# Interface mutations in a minibinder against a DUF1871 family protein

The target was a DUF1871 family protein from Acidobacteriaceae.

Target sequence: MDIRYPVMPKEESREVRRAIRKIFIEVWDPIGVMADPEWPRDEYDSYIGEVFELLVSNASTEELMDYLFEVVNERMGMSPPHGREDMKSTAEALKQLVVI

Starting binder sequence: SKELLKRLKELKETLAVIADLVENAEEFFGSAEEMREVLKKLLKQFNKGLRDLERAVINQGSAEAKQIREDRKELSKQRRAIEAEFQIKLKEMQ

The predicted pose of the binder on its target:
């Protein structure tokens, strides 16, 4: 019935979340403010949780692109100038993270 | 210059308008799609203005730049809270 899997320790979960934040700052940054080192590093933190859940569930690159674009379009209003294919480099970087 | 502080004030006012529209969404919007279209445009305006203002102050040591730096963490927190509330209200109206 209920298959509990995968289970990740809290410390490893924190490491993955920090890596997601780094990718959001360095690769994604759809508003374009993160080049300023004084800008709050937590700018995109509200989106980390869903990305973490997608990675733990082994979501495809395409599923990650869909979520990232939904955020850009629906929550930030930044489509245009950003399109769904602009999310690919971020999604590919996220898929390289080790979750387990 | 006072122009940068004027821009900061305009961003704060735009965000306040967005917050009011989200808080009172049922009064202002007849449908979720209408709400989505209006708020996405205002959020775009805010986010582009935020980027442009940040770029204008990045290398300045003026009193205006210091004021903007002090305020921008709070503006970022407020925008994110409003965006979260926007998504909640959007689901409630669908």
């Amino acid at each position: 019935m209920d298959i509990r899997y995968p289970v990740m320790p809290k410390e490893e979960s924190r490491e993955v979340r920090r890596a997601i934040r780094k990718i959001f700052i360095e690769v994604w940054d759809p508003i374009g403010v993160m080049a300023d080192p004084e800008w709050p590093r937590d700018e995109y933190d509200s989106y980390i949780g869903e990305v973490f859940e997608l990675l733990v569930s082994n979501a495809s690159t395409e599923e990650l692109m869909d979520y990232l674009f939904e955020v850009v379009n629906e929550r930030m209003g930044m489509s245009p100038p950003h399109g769904r294919e602009d999310m690919k480099s971020t999604a590919e970087a996220l898929k390289q993270l080790v979750v387990i | 210059s006072k122009e940068l502080l004027k821009r900061l004030k305009e961003l704060k006012e735009t965000l306040a308008v967005i917050a009011d529209l989200v808080e009172n969404a049922e009064e202002f919007f007849g449908s979720a799609e209408e709400m989505r279209e209006v708020l996405k445009k205002l959020l775009k305006q805010f986010n582009k203005g935020l980027r442009d203002l940040e770029r204008a102050v990045i290398n300045q040591g003026s009193a205006e730049a210091k004021q903007i730096r002090e305020d921008r963490k709070e503006l970022s927190k407020q925008r994110r809270a409003i965006e979260a509330e926007f998504q909640i209200k959007l689901k409630e109206m669908q």

All structures and effects on binding described here were predicted by computation rather than measured.

## 1. K44R and S76Y

The candidate carrying K44R and S76Y was far inferior to the starting design by the score. Binder Lys44 (helix 2) had hydrogen-bonded to the backbone of target Pro80, and binder Ser76 (helix 3) to target Glu43. The mutant could not be placed reliably on the target. A tyrosine ring may have overfilled the serine's space, but neither mutation was tested alone.

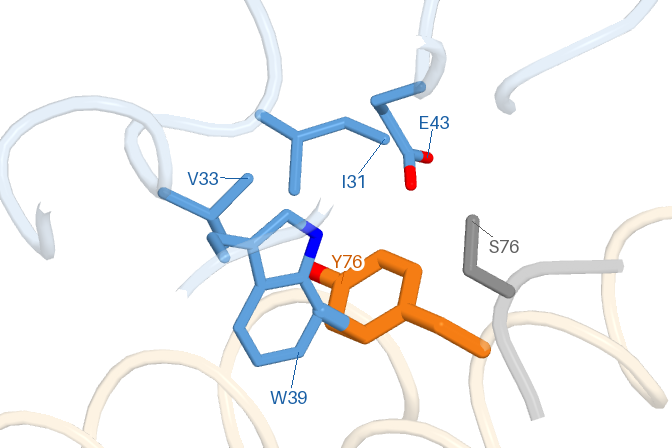
S76Y near target Ile31, Val33, Trp39 and Glu43, with the old side chain gray, the new one orange and target residues blue. These views use one predicted model apiece and draw its polar contacts as dashes; the discussion ignores those that don't recur across predictions.

## 2. R79K

R79K was computed to be strongly unfavorable. Arg79, on binder helix 3, had formed a salt bridge with target Glu43, whereas lysine yielded no dependable model of the complex. Because the charge was preserved, arginine's reach or its broader hydrogen-bonding group probably mattered.

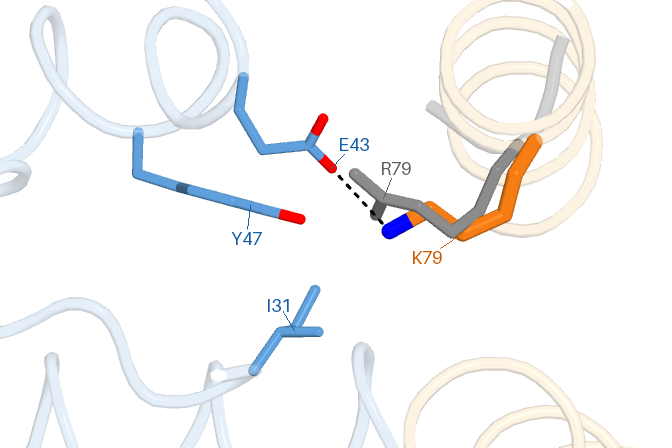
R79K with target Ile31, Glu43 and Tyr47.

## 3. L43M and R72L

L43M with R72L gave a far better predicted binder, which became the incumbent. On binder helix 2, Met43 packed against target Met76, which Leu43 had only grazed. On helix 3, Leu72 kept arginine's contact with target Trp39, while the salt bridge to target Asp36 passed to binder Arg69. Leucine plausibly suited the indole ring better than a charged residue, although the mutations' contributions were not separated.

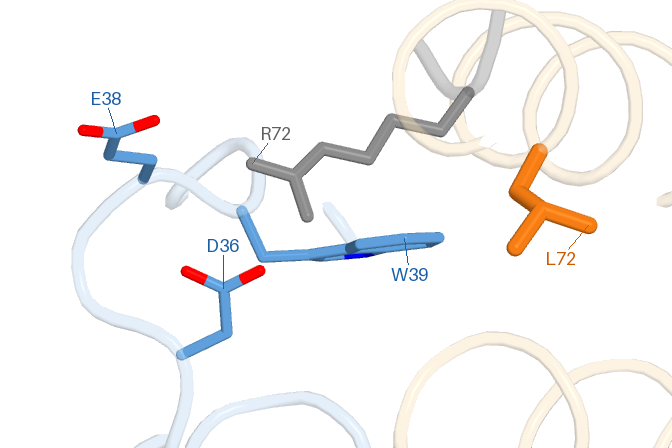
R72L beside target Asp36, Glu38 and Trp39.

## 4. L50V

L50V left the score essentially unchanged and was not retained. Both side chains reached from binder helix 2 to target Trp39, suggesting that a smaller aliphatic group sufficed. Elsewhere, binder Lys40 gained a salt bridge with target Glu74, and binder Ser76 lost its hydrogen bond to target Glu43.

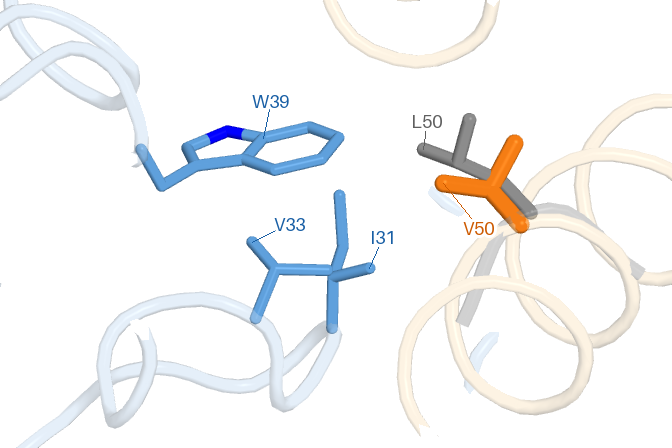
L50V with target Ile31, Val33 and Trp39.

## 5. K44E and L72H

Combining K44E and L72H produced a poorer predicted binder than the incumbent. Binder Glu44 still touched target Gly77 but could not donate lysine's hydrogen bond to the Pro80 backbone. Binder His72 remained against target Trp39. The charge reversal, the more polar neighbor for the indole, or both may have been responsible.

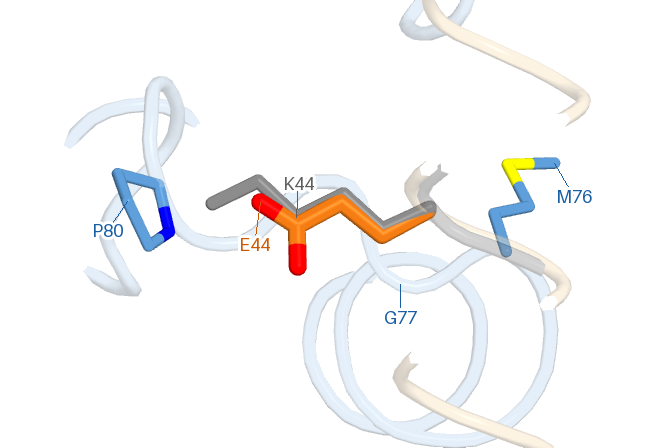
K44E near target Met76, Gly77 and Pro80.

## 6. K40R

K40R was computed to be neutral, and the incumbent stood. Arginine on binder helix 2 rested against target Asn73 as lysine had, consistent with an exchange between long, positively charged side chains.

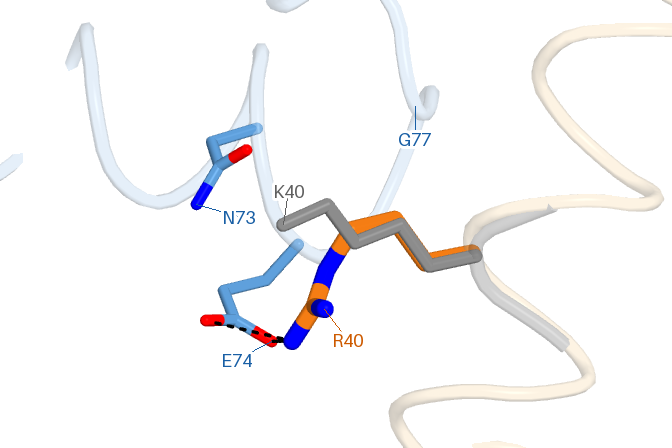
K40R with target Asn73, Glu74 and Gly77.

## 7. N47M and K73E

The pairing of N47M with K73E was inferior by the score. On binder helix 2, Met47 contacted target Ile31, Met76 and Met78 but lacked asparagine's hydrogen bond to the Met76 backbone. On helix 3, Glu73 stayed against target Trp39 and Pro40 but lacked lysine's bond to the Glu38 backbone. Either lost bond could explain the decline, as could added negative charge beside an acidic loop.

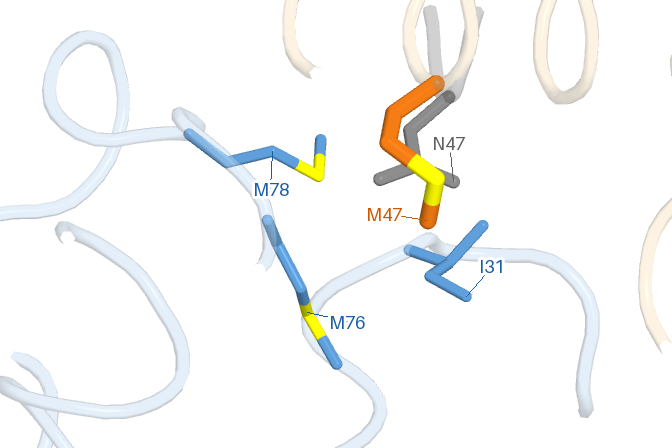
N47M among target Ile31, Met76 and Met78.

## 8. N47Y and L72I

N47Y and L72I together made a much poorer predicted binder. Like methionine, binder Tyr47 lay against target Ile31, Met76 and Met78 without the backbone hydrogen bond. Binder Ile72 still met target Trp39, while binder Arg79 lost its salt bridge to target Glu43. Packing at position 47 seemed a poor substitute for asparagine's amide, though both replacements came with another mutation.

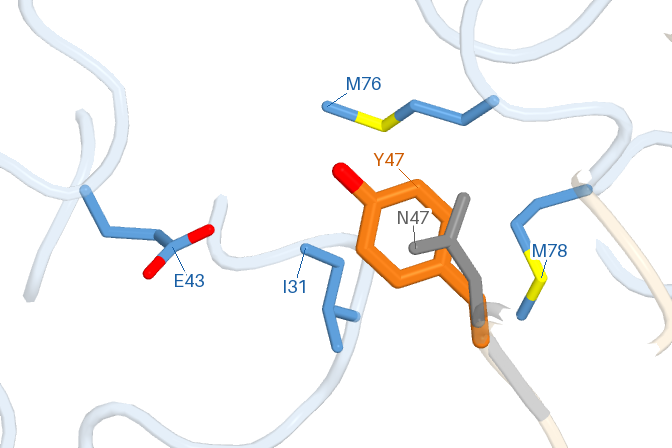
N47Y with target Ile31, Glu43, Met76 and Met78.

## 9. I58H and R79H

I58H with R79H was computed to be highly unfavorable. Binder Ile58 (helix 2) had leaned on target Asp36, and binder Arg79 had paired with target Glu43; neither histidine maintained contact with the target. Histidine is shorter than arginine and mostly uncharged, so the result fit a preference for Arg79, although the loss of Ile58 may also have contributed.

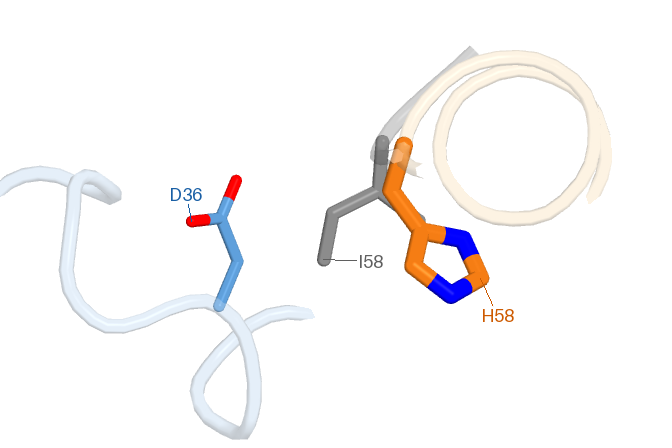
I58H beside target Asp36.

## 10. K44G

K44G was superior by the score and joined L43M and R72L in the incumbent. Lysine's contacts with target Gly77 and Pro80 gave way to a hydrogen bond between the backbones of binder Gly44 and target Met76. Binder Lys48 took over the bond to Pro80, while binder Met43 loosened from Met76. Removing the side chain probably let the main chain of helix 2 approach the target more closely.

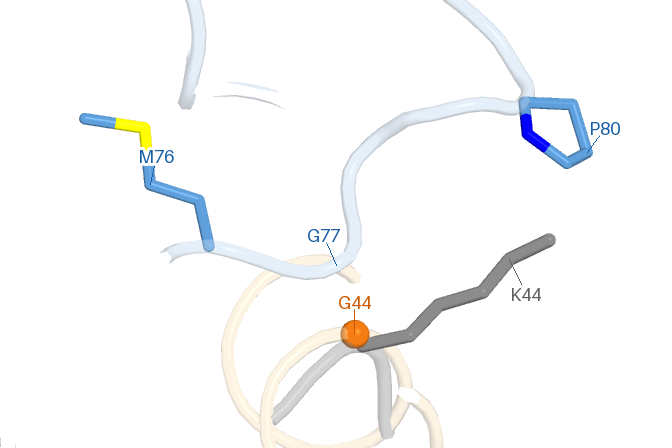
K44G with target Met76, Gly77 and Pro80.

## 11. M43F and Q87M

M43F with Q87M scored level with the new incumbent, and neither was kept. Binder Phe43, like Met43, only brushed target Arg75 and Met76. On binder helix 3, Met87 lay against Arg75 as glutamine had, so neither change appeared to add useful packing.

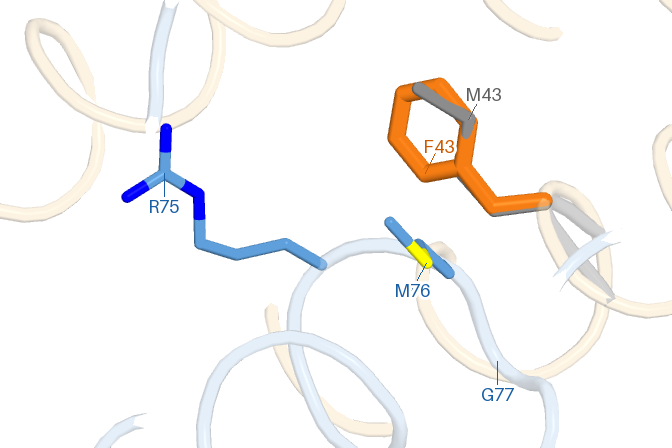
M43F near target Arg75, Met76 and Gly77.

## 12. R51L

R51L made no appreciable difference to predicted binding and was set aside. Arg51, on binder helix 2, had covered target Ile31 and Gly32, whereas leucine covered Gly32 and Val33. The position therefore seemed to supply packing surface, with little need for charge.

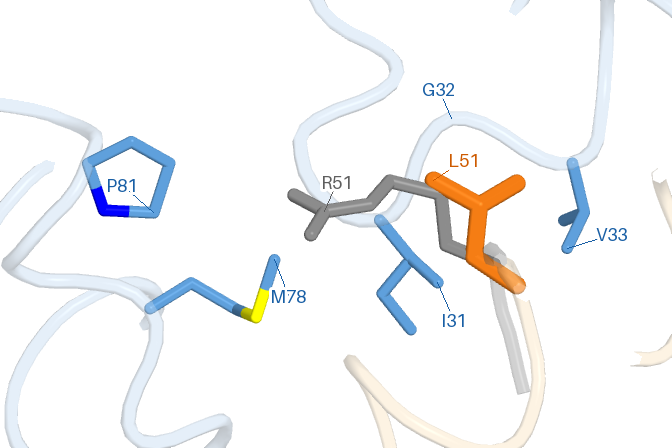
R51L with target Ile31, Gly32, Val33, Met78 and Pro81.

## 13. K40R

In the Gly44 background, K40R was again neutral by the score and was not adopted. Binder Arg40 kept the contact with target Asn73 but lost that with Glu74, while binder Met43 settled back against target Met76. These shifts were apparently minor or offset each other.

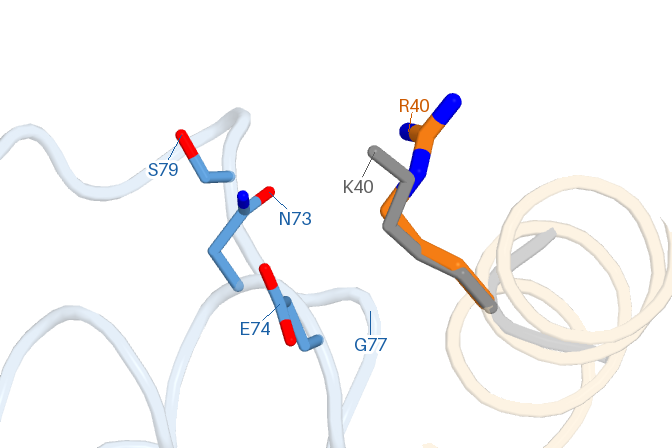
K40R near target Asn73, Glu74, Gly77 and Ser79.

## 14. L72M

L72M gave a comparable predicted binder, so leucine remained. Binder Met72 also lay against target Trp39, and binder Leu50 gained contact with target Val33. The indole seemed to accept either nonpolar side chain.

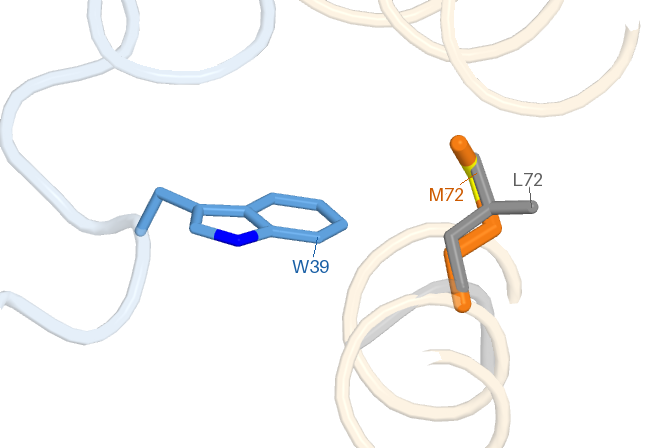
L72M beside target Trp39.

## 15. E54L and K73R

E54L with K73R was computed to have little net effect, leaving the incumbent in place. Leu54, on binder helix 2, removed a negative charge near target Asp36 and still touched Val33 and Trp39. Binder Arg73 formed salt bridges with target Asp36 and Glu38 in place of lysine's backbone hydrogen bond. Losses elsewhere, including the salt bridge from binder Arg80 to target Asp42, may have canceled these apparent gains.

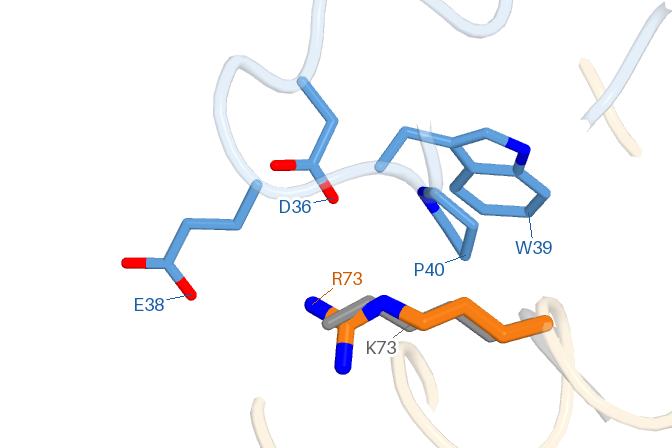
K73R with target Asp36, Glu38, Trp39 and Pro40.

## 16. R69K and K73P

The candidate with R69K and K73P roughly matched the incumbent's score and did not replace it. On binder helix 3, Lys69 lost arginine's salt bridges to target Asp36 and Glu38. Binder Pro73 stayed against target Trp39 and Pro40 without bonding to the Glu38 backbone. The contacts did not explain this tolerance, particularly as proline usually disrupts helices.

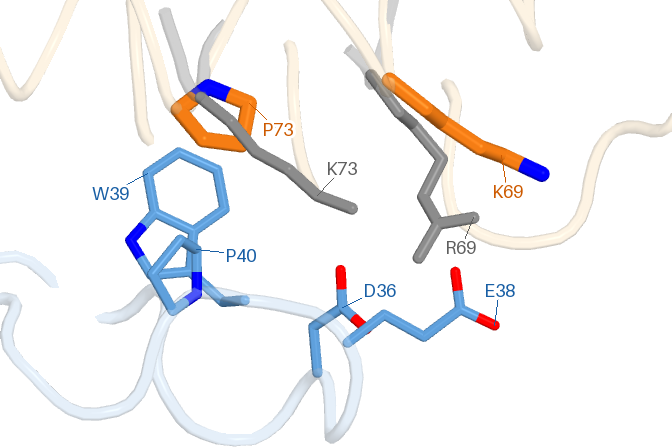
K73P and R69K near target Asp36, Glu38, Trp39 and Pro40.

## 17. K40E and F86I

K40E combined with F86I was markedly inferior by the score. Binder Lys40 had contacted target Asn73 and Glu74, and binder Phe86 (helix 3) had skimmed Glu74; neither replacement held a stable contact. The binder shifted, losing the bond from its Gly44 to target Met76. Repulsion between the new glutamate and target Glu74 was a plausible cause, though an effect of F86I could not be excluded.

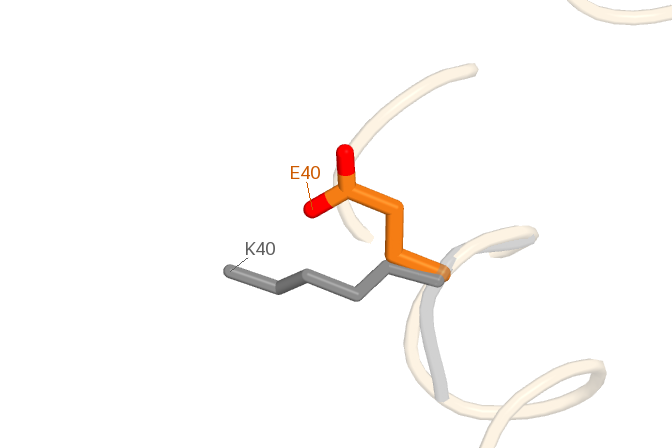
K40E with the old binder superimposed on the new pose and no target residue near enough to draw.

## 18. R51I and R80Y

R51I with R80Y left predicted binding about the same, and the incumbent was retained. Binder Ile51 kept arginine's contacts with target Ile31 and Gly32 and added Val33. On binder helix 3, Tyr80 traded salt bridges with target Asp42 and Glu43 for a hydrogen bond to Glu43 and packing against Tyr47. Binder Arg79 exchanged its own salt bridge for a hydrogen bond to the backbone of target Arg75, suggesting that other contacts could compensate for these ion pairs.

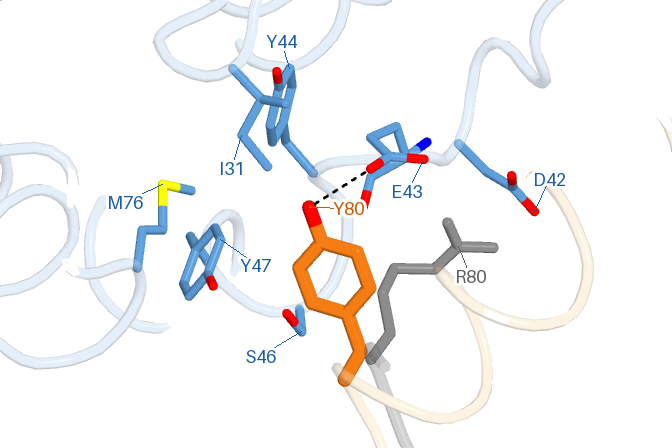
R80Y amid target residues including Asp42, Glu43, Tyr47 and Met76.

## Final design and target preferences

The best design was candidate 10, which carried L43M, K44G and R72L. It was a far better predicted binder than the start, with a confidently modeled interface.

Final binder sequence: SKELLKRLKELKETLAVIADLVENAEEFFGSAEEMREVLKKLMGQFNKGLRDLERAVINQGSAEAKQIREDLKELSKQRRAIEAEFQIKLKEMQ

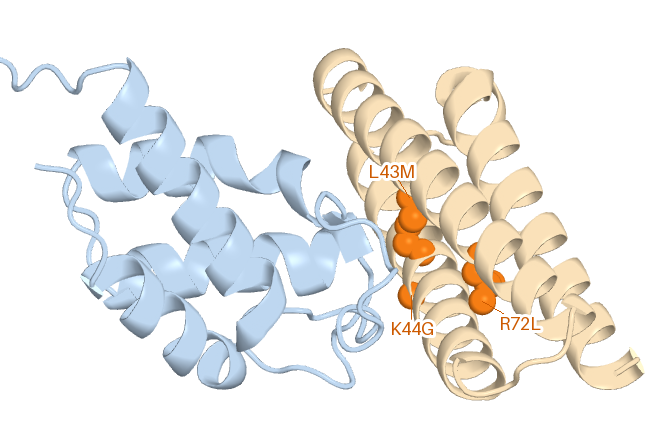
The final complex, with the target pale blue, the binder pale orange and side chains that differ from the start as orange spheres.

Along binder helix 2, the predictions favored close hydrogen bonding to the target backbone: Gly44 and Asn47 to target Met76, and Lys48 to target Pro80. Glycine at 44 was the only improvement isolated by a single mutation. Binder position 40 accepted lysine or arginine near target Asn73 and Glu74, while aliphatic side chains sufficed at 50 and 51.

Along binder helix 3, they favored leucine or methionine at 72 against target Trp39, and Ser76 and Arg79 near target Glu43. Binder positions 69, 80 and 87 tolerated the substitutions tried, and additional salt bridges did not reliably improve the score.

The predictions argued most directly against replacing binder Arg79, even with lysine. On the less certain evidence of paired mutations, they also disfavored glutamate at binder positions 40, 44 and 73, arginine at 44, bulky replacements for Asn47 or Ser76, histidine at 58, and histidine or isoleucine at 72.